# Refining a minibinder against a MOFRL domain-containing protein

The starting design was a 69-residue minibinder directed at a MOFRL domain-containing protein from Azospirillaceae.

Target: MNGSGEPVPPWRNNAMTQTPPDLLRQLYQTALAASADRQSHPTRDRSATARSAAMALTSDLGLEAIQLETVPDAGIPALVRPHADLARATPPGTVIFSSASPQRLRGQDNLARNLSYLLGLGLALDGARDIWALAADTEGLDSGGAAAGALLHPDSLSRALALGLEPGSLLDQGEALHFFASLNDLLPPAPAEARIRDFRAILVL

Starting binder: MSRRRVRRRQVLDPDGVLLNLTIISPEDASTFYEQLPDGSLVFRRSPDSPPLIYPPENVFAVEDEDIDD

Co-folded model of the target and the binder:
């Protein structure tokens, strides 16, 4: 029971043993495990399989899931505003999953890059409370393989400003890796047999 | 055996981008989003929060189904 006398939802009880970033990591680890179970196809993109596994875990945890796709896939500025608007209007206990289009991942500039998306999302969210996000790909395209992705926290922008970083300038210069590295929010490299070209999740609590 | 409700919508956001939404929720649908009688799709974090409203002319592809697992 919280101070209002209302019963705590089941996912809030579970969150008392797990922080929101750890919940996002758990969703990502489940996605990794699901993609690795299909190693008979090492060159195939396993992102849809991985996302389905994470969505199933979301349901098992009593969370609501939204899969969000842009049609046609637009550049990062056009993607992040609708994503942020929906996240801010989404009730607590929801995970929003999204993906870049296959065309944007293939033969495109860095507009489909997961760290650039995540920094852009952070700017559009502008420190919104109770919203976290994770974006990753197992090749680590943003970092030459040094990191699979990153986590976004409600305080990511304020922490960056305290370090003297300029988040909007970093995004414009293609320096999203520097942003998340400076905050110690990078994800470790993923195993190569896990073929996830993108995994994008926004957690609203 | 859990029962889930799947709701699919296509909406046009204010910046002119089409979005496909697939919303998967527990059967009781106690979320704060809804389809109004005029066709509007409304997302609301809580009863006191400002809503995100897609007016009816911006809501397409309405489909609902229930999935038993």
């Amino acid at each position: 029971m919280n101070g209002s006398g209302e019963p705590v939802p089941p996912w809030r009880n579970n969150a008392m043993t797990q922080t929101p970033p750890d919940l996002l990591r758990q969703l990502y680890q489940t996605a990794l495990a699901a993609s690795a179970d299909r190693q008979s196809h090492p060159t195939r993109d396993r992102s849809a399989t991985a996302r389905s596994a994470a969505m199933a875990l979301t349901s098992d945890l009593g969370l609501e899931a939204i899969q969000l796709e842009t049609v046609p896939d637009a550049g990062i500025p056009a993607l992040v505003r609708p994503h942020a608007d929906l996240a801010r209007a989404t009730p607590p206990g929801t995970v929003i999953f999204s993906s870049a289009s296959p065309q944007r991942l293939r033969g495109q500039d860095n507009l489909a890059r997961n760290l650039s998306y995540l920094l852009g999302l952070g700017l559009a969210l502008d420190g919104a409370r109770d919203i976290w996000a994770l974006a990753a790909d197992t090749e680590g395209l943003d970092s030459g393989g040094a990191a699979a992705g990153a986590l976004l926290h409600p305080d990511s922008l304020s922490r960056a400003l305290a370090l003297g970083l300029e988040p909007g300038s970093l995004l414009d210069q293609g320096e999203a890796l520097h942003f998340f590295a400076s905050l110690n929010d990078l994800l470790p490299p993923a195993p190569a047999e896990a073929r996830i070209r993108d995994f994008r999740a926004i957690l609203v609590l | 055996m859990s029962r889930r409700r799947v709701r699919r919508r296509q909406v046009l956001d204010p910046d002119g981008v089409l979005l496909n939404l697939t919303i998967i929720s527990p059967e009781d649908a106690s979320t704060f989003y809804e389809q109004l009688p005029d066709g509007s799709l409304v997302f609301r974090r809580s009863p006191d929060s400002p809503p995100l409203i897609y007016p009816p002319e911006n809501v397409f592809a309405v489909e609902d189904e229930d999935i038993d697992d």

The binder's second strand lay along target residues E64 to V71, paired through backbone hydrogen bonds from L18, N20, T22 and I24. Binder F43 and L52 rested on a target helix at L86 and A89, while binder D15 and R45 formed salt bridges with target R81 and D130, respectively.

All structures and binding changes reflect a model's assessment of each variant, not measurements. Each mutant was compared with the parent, the best design up to that point, and all swaps were in the binder.

## Mutant 1

Swapping I to Y at position 24 and S to K at position 25 was predicted to be neutral. Like isoleucine, Y24 covered target M55 and hydrogen-bonded to the A65 backbone, suggesting room for a ring. K25 only grazed target E64, despite their opposite charges.

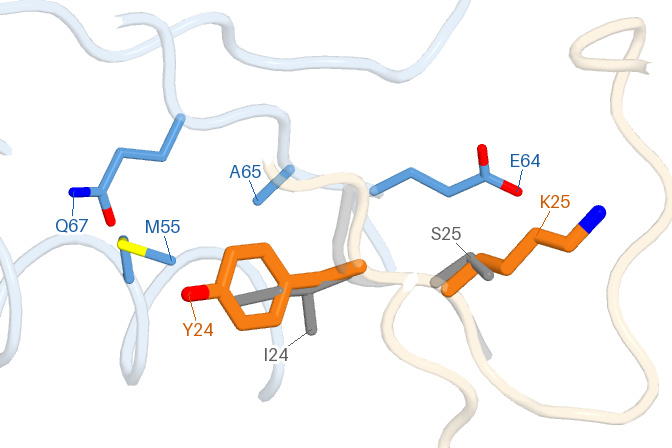
I to Y at 24 and S to K at 25, with old side chains gray, new ones orange, and target M55, E64 and A65 blue. Here and below, any dashes link polar atoms that lie close in one sampled model; the text follows the consensus of the predictions, so the two can differ.

## Mutant 2

With V to I at position 17 and N to S at position 20, predicted binding was far weaker. V17 had touched target T70, and N20 had paired with the E69 backbone. The mutant had no reliable placement, leaving the cause unresolved.

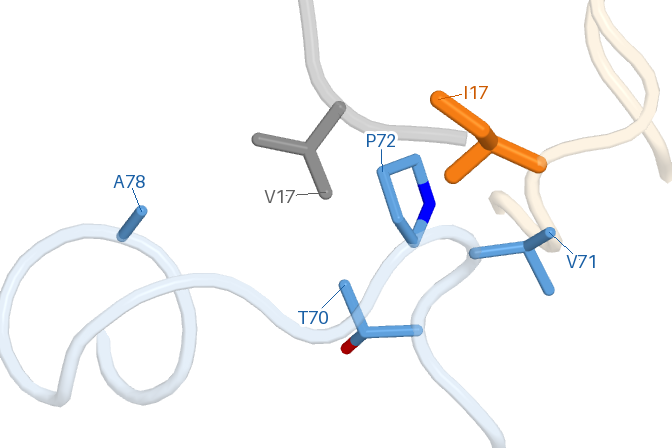
V to I at 17, overlaid on the parent's pose near target T70 and A78.

## Mutant 3

The modelled interface deteriorated with N to D at position 20 and F to L at position 43. D20 kept the backbone bond to target E69, although it brought like charges together. The smaller L43 scarcely reached target L86 and A89, and binder L52 lost L86. Either repulsion or looser packing could have been responsible.

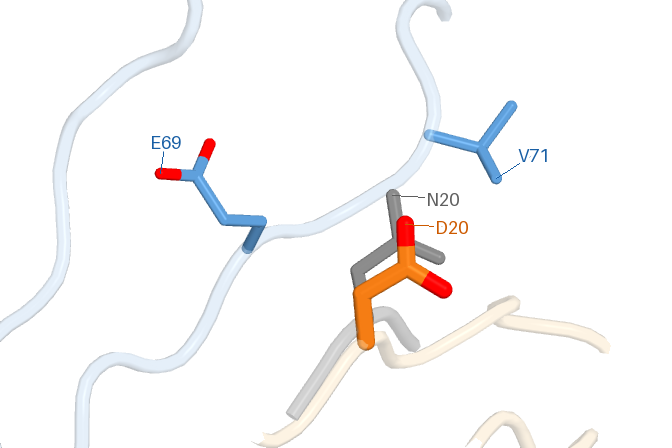
N to D at 20, beside target E69 and V71.

## Mutant 4

Changing L to I at position 18 and I to N at position 24 was predicted to be strongly deleterious, and no dependable pose emerged. The original residues had fastened the paired strand at target V71 and A65. Polar asparagine may have been a poor cover for target M55.

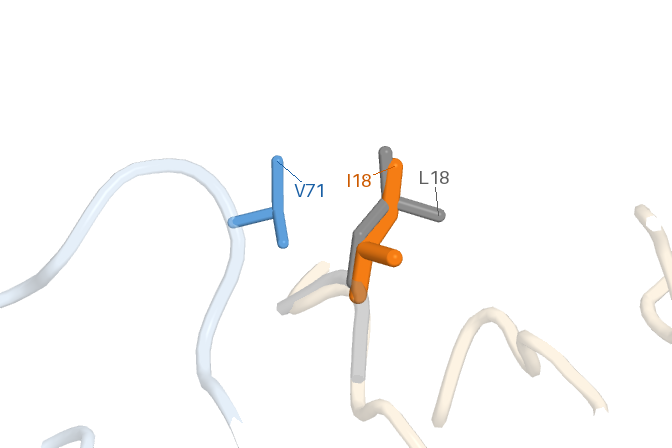
L to I at 18, overlaid on the parent's pose beside target V71.

## Mutant 5

Predicted binding was essentially unchanged by L to F at position 19 and T to E at position 31. F19 kept leucine's contact with target P82 but gave up L68 and T70, which were apparently dispensable contacts here. Neither residue at 31 steadily touched the target.

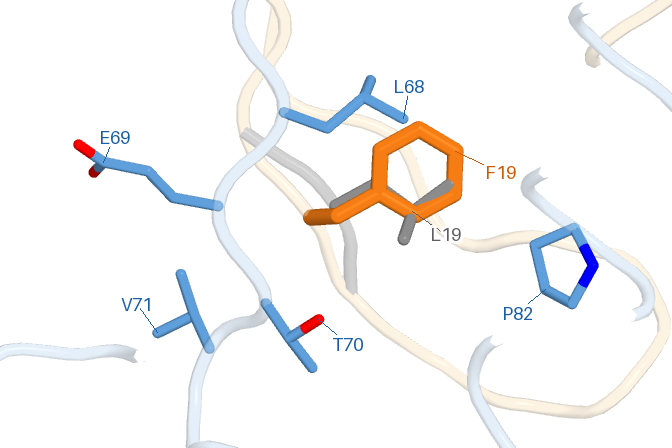
L to F at 19, among target L68, T70 and P82.

## Mutant 6

With S to R at position 25 and F to V at position 43, the modelled interface deteriorated sharply. R25 added a salt bridge to target E64, and V43 still touched L86 and A89. These contacts do not explain the loss, though valine may have filled the helix surface less well than phenylalanine.

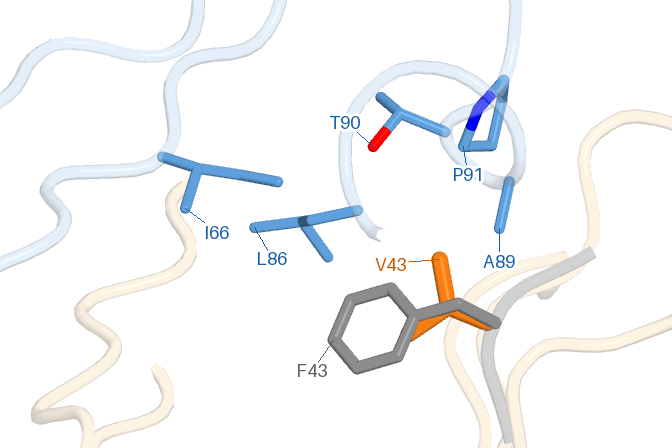
F to V at 43, facing target L86 and A89.

## Mutant 7

Swapping F to H at position 32 and R to Y at position 44 weakened predicted binding. H32 traded a glancing contact with target P91 for packing on E64. Y44 lost the backbone bond to target A89, and neighbouring R45 lost P92 and its D130 salt bridge. Disturbance of this binder loop was a plausible cause.

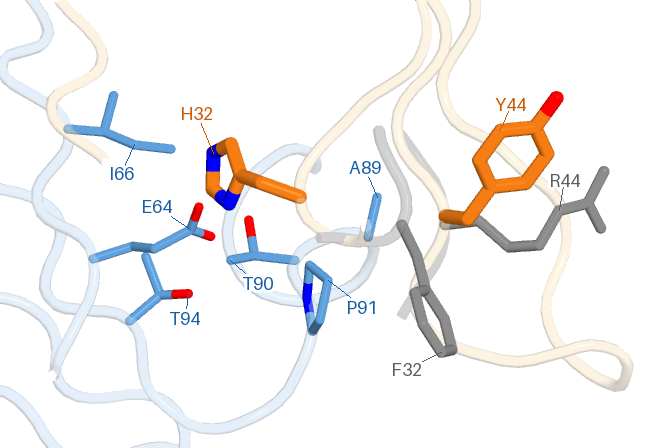
F to H at 32 and R to Y at 44, near target E64, A89 and P91.

## Mutant 8

Changing L to M at position 19 and S to I at position 25 was predicted to be beneficial. M19 retained target L68 and P82 but released T70. I25 touched target E64 more lightly than serine had, while binder P26 settled against it. Flexible methionine may have fitted better between strand and helix, but neither swap was isolated. This mutant became the parent.

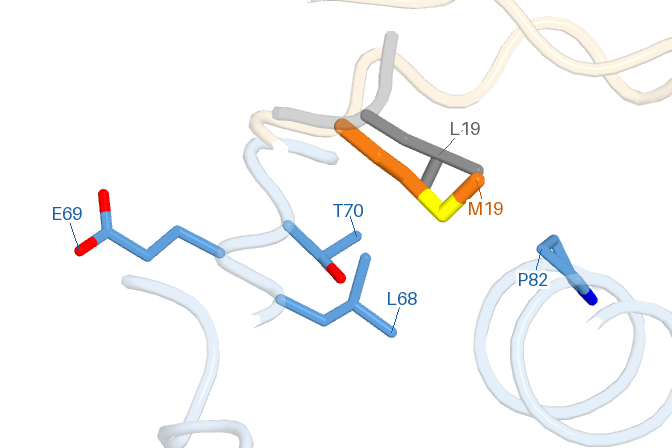
L to M at 19, among target L68, T70 and P82.

## Mutant 9

P to R at position 26 and L to H at position 52 left predicted binding about level. R26 added a salt bridge to target E64 and a hydrogen bond to the G62 backbone. H52 kept target D85 but lost leucine's hydrophobic contacts with L86 and A89, so a gain and a loss may have cancelled.

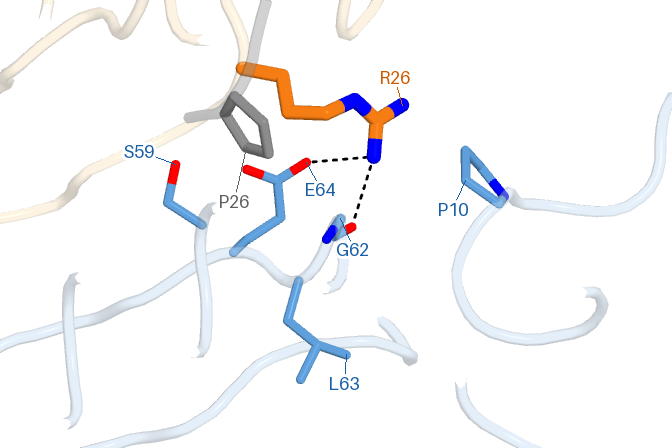
P to R at 26, near target G62 and E64.

## Mutant 10

The pair D to S at position 13 and R to K at position 44 was predicted to be neutral. S13 still lay against target P82, and K44 preserved the bond to A89. Because that bond used backbone atoms, a similar side chain could presumably support it.

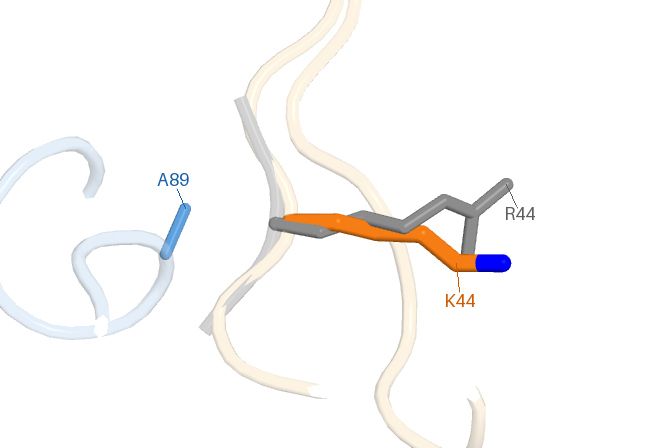
R to K at 44, beside target A89.

## Mutant 11

Predicted binding was weaker with T to Y at position 22 and Y to F at position 54. Y22 kept the backbone bond to target Q67 and added packing on Q67 and E69, while position 54 remained without steady target contact. The added packing leaves the decline unexplained.

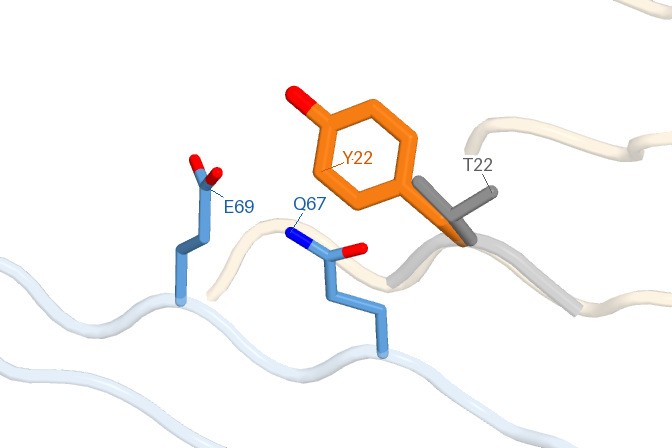
T to Y at 22, over target Q67 and E69.

## Mutant 12

The modelled interface deteriorated severely with M to F at position 19 and L to A at position 21, leaving no trustworthy pose. Both original residues had packed against target L68. Since F19 was tolerated in mutant 5, albeit in another parent, the likelier cause was alanine leaving L68 uncovered.

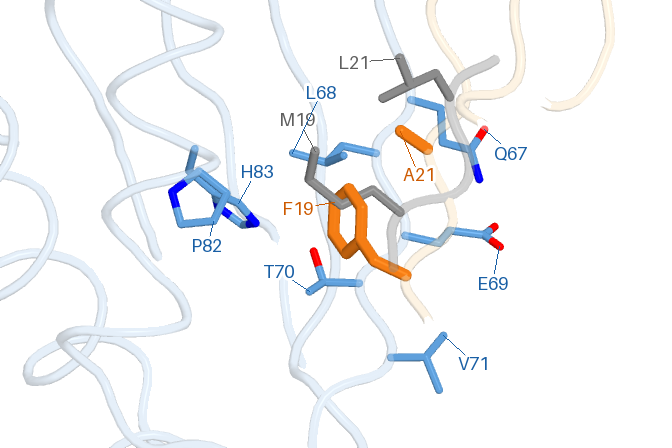
M to F at 19 and L to A at 21, overlaid on the parent's pose near target L68 and P82.

## Mutant 13

With I to E at position 24 and F to M at position 32, predicted binding fell steeply and the binder could not be placed reliably. In the parent, I24 had covered target M55 and A65, and F32 had touched E64, I66 and P91. Together with mutants 1 and 4, this suggested that position 24 needed a largely nonpolar side chain, although M32 could have contributed.

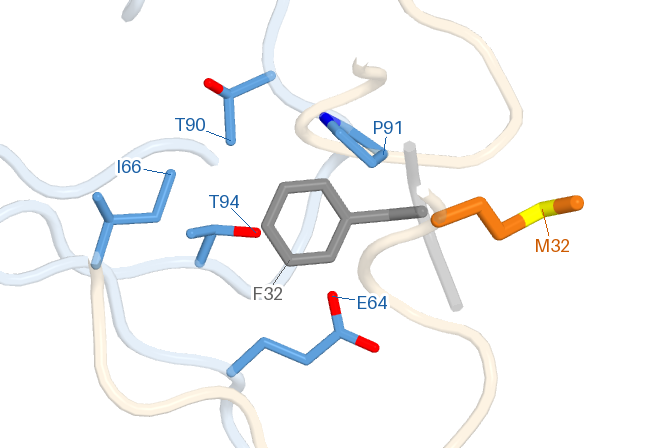
F to M at 32, overlaid on the parent's pose near target E64, I66 and P91.

## Mutant 14

Swapping F to L at position 43 and R to V at position 45 was predicted to be highly deleterious. L43 again only brushed the target helix. Short, uncharged V45 touched target A89 to P91 but lacked arginine's D130 salt bridge and its hydrogen bond to the L205 backbone. The backbone bonds from binder positions 44 and 45 to A89 also disappeared.

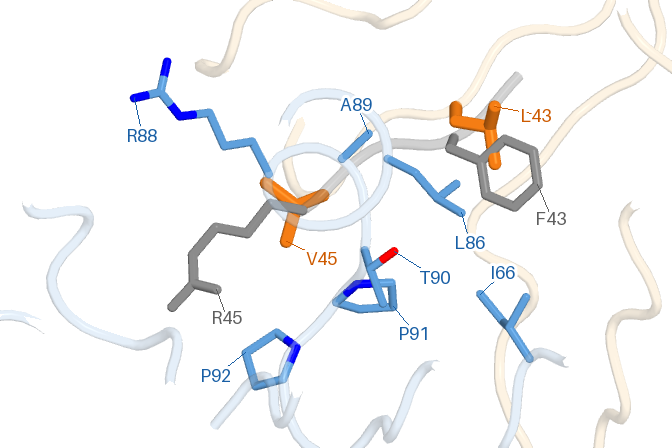
R to V at 45 and F to L at 43, near target L86, A89 and P91.

## Mutant 15

Predicted binding was much weaker with L to I at position 18 and R to E at position 45. I18 kept the backbone bond to target V71 and packed against it. E45 still bonded to target A89 but lost D130 and L205, and binder R44 lost its A89 bond. Reversing the charge beside acidic D130 was the more probable cause.

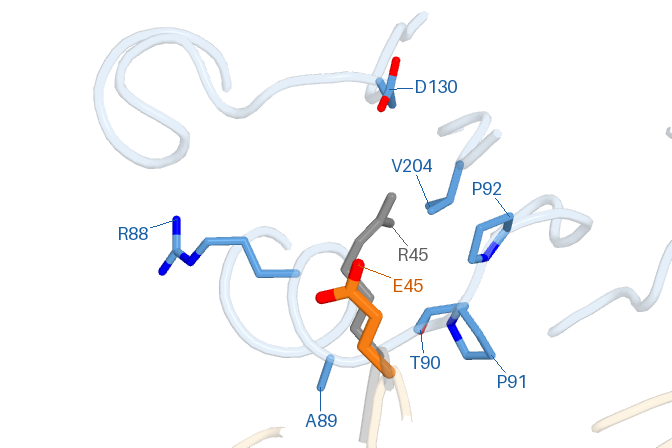
R to E at 45, near target A89, P91 and D130.

## Mutant 16

The modelled interface improved with A to R at position 29 and F to L at position 32. Alanine had hardly reached target E64, whereas R29 formed a salt bridge with it and hydrogen-bonded to the G62 and P92 backbones. L32 kept phenylalanine's contacts with target E64, I66 and P91. Arginine's reach and charge offered a plausible explanation, though the swaps were not separated. Both were carried into the new parent.

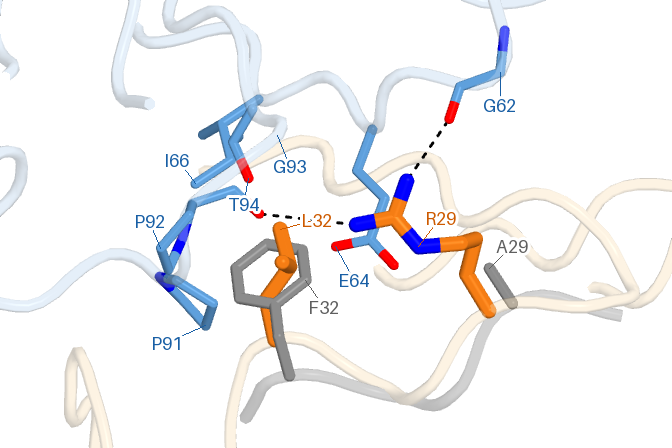
F to L at 32 and A to R at 29, near target G62, E64, I66 and P92.

## Mutant 17

Changing P to S at position 26 and V to S at position 62 was predicted to be deleterious. S26 replaced packing on target E64 with hydrogen bonds, but binder R29 lost target G62, and L32 lost E64 and I66. Serine may have loosened the following loop. Binder position 62 made no steady target contact, so any effect there was probably indirect.

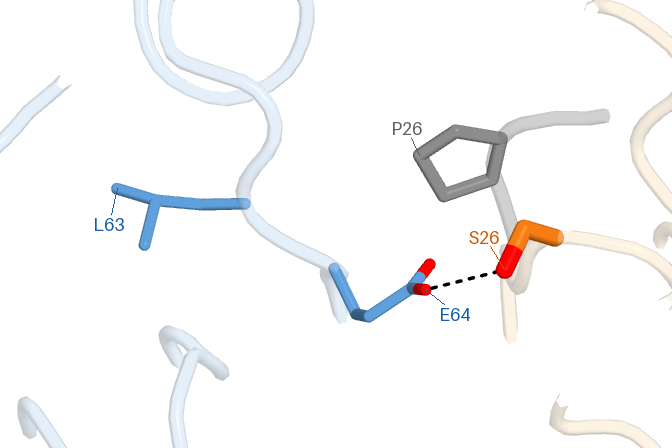
P to S at 26, beside target L63 and E64.

## Mutant 18

With L to M at position 18 and R to I at position 45, predicted binding dropped sharply. M18 preserved leucine's contacts with target V71. I45 packed on target A89 and T90 but lost the polar links to A89, D130 and L205, and binder R44 again lost its A89 bond. Hydrophobic bulk apparently could not replace arginine.

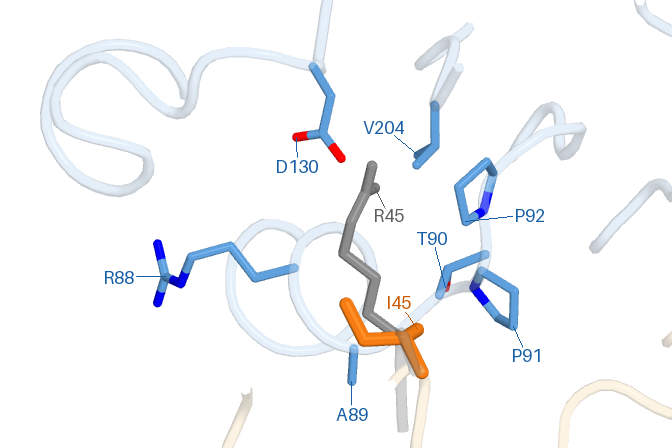
R to I at 45, near target A89, T90 and D130.

## What the target favors

The best design was mutant 16, with stronger predicted binding than the start and a confidently modelled interface. It carried M19, I25, R29 and L32.

Final binder: MSRRRVRRRQVLDPDGVLMNLTIIIPEDRSTLYEQLPDGSLVFRRSPDSPPLIYPPENVFAVEDEDIDD

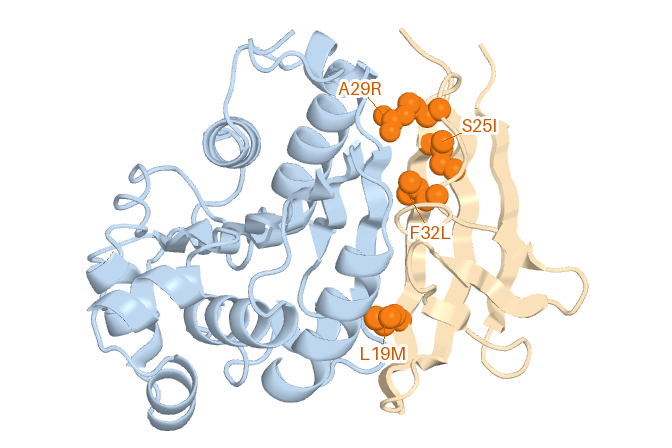
The final complex, with the target pale blue, the binder pale orange and the changed side chains as orange spheres.

The predictions favor a binder strand paired with target A65 to V71 through positions 18, 20, 22 and 24. Its packing side chains are best kept largely nonpolar: methionine at 19 against target P82, leucine at 21 against L68, and isoleucine or tyrosine at 24 against M55. Beside that strand, they favor phenylalanine at 43 on target L86 and A89, and a loop at 44 and 45 that preserves backbone bonding to A89.

Arginine at binder position 45, reaching target D130 and L205, had the most consistent support. Arginine at 29, paired with leucine at 32, suited the region around target E64, although salt bridges to E64 from 25 or 26 came with no net predicted gain.

The predictions argue against replacing R45, shrinking F43 or L21, and placing asparagine or glutamate at 24. Because every swap had a partner, these preferences remain inferences.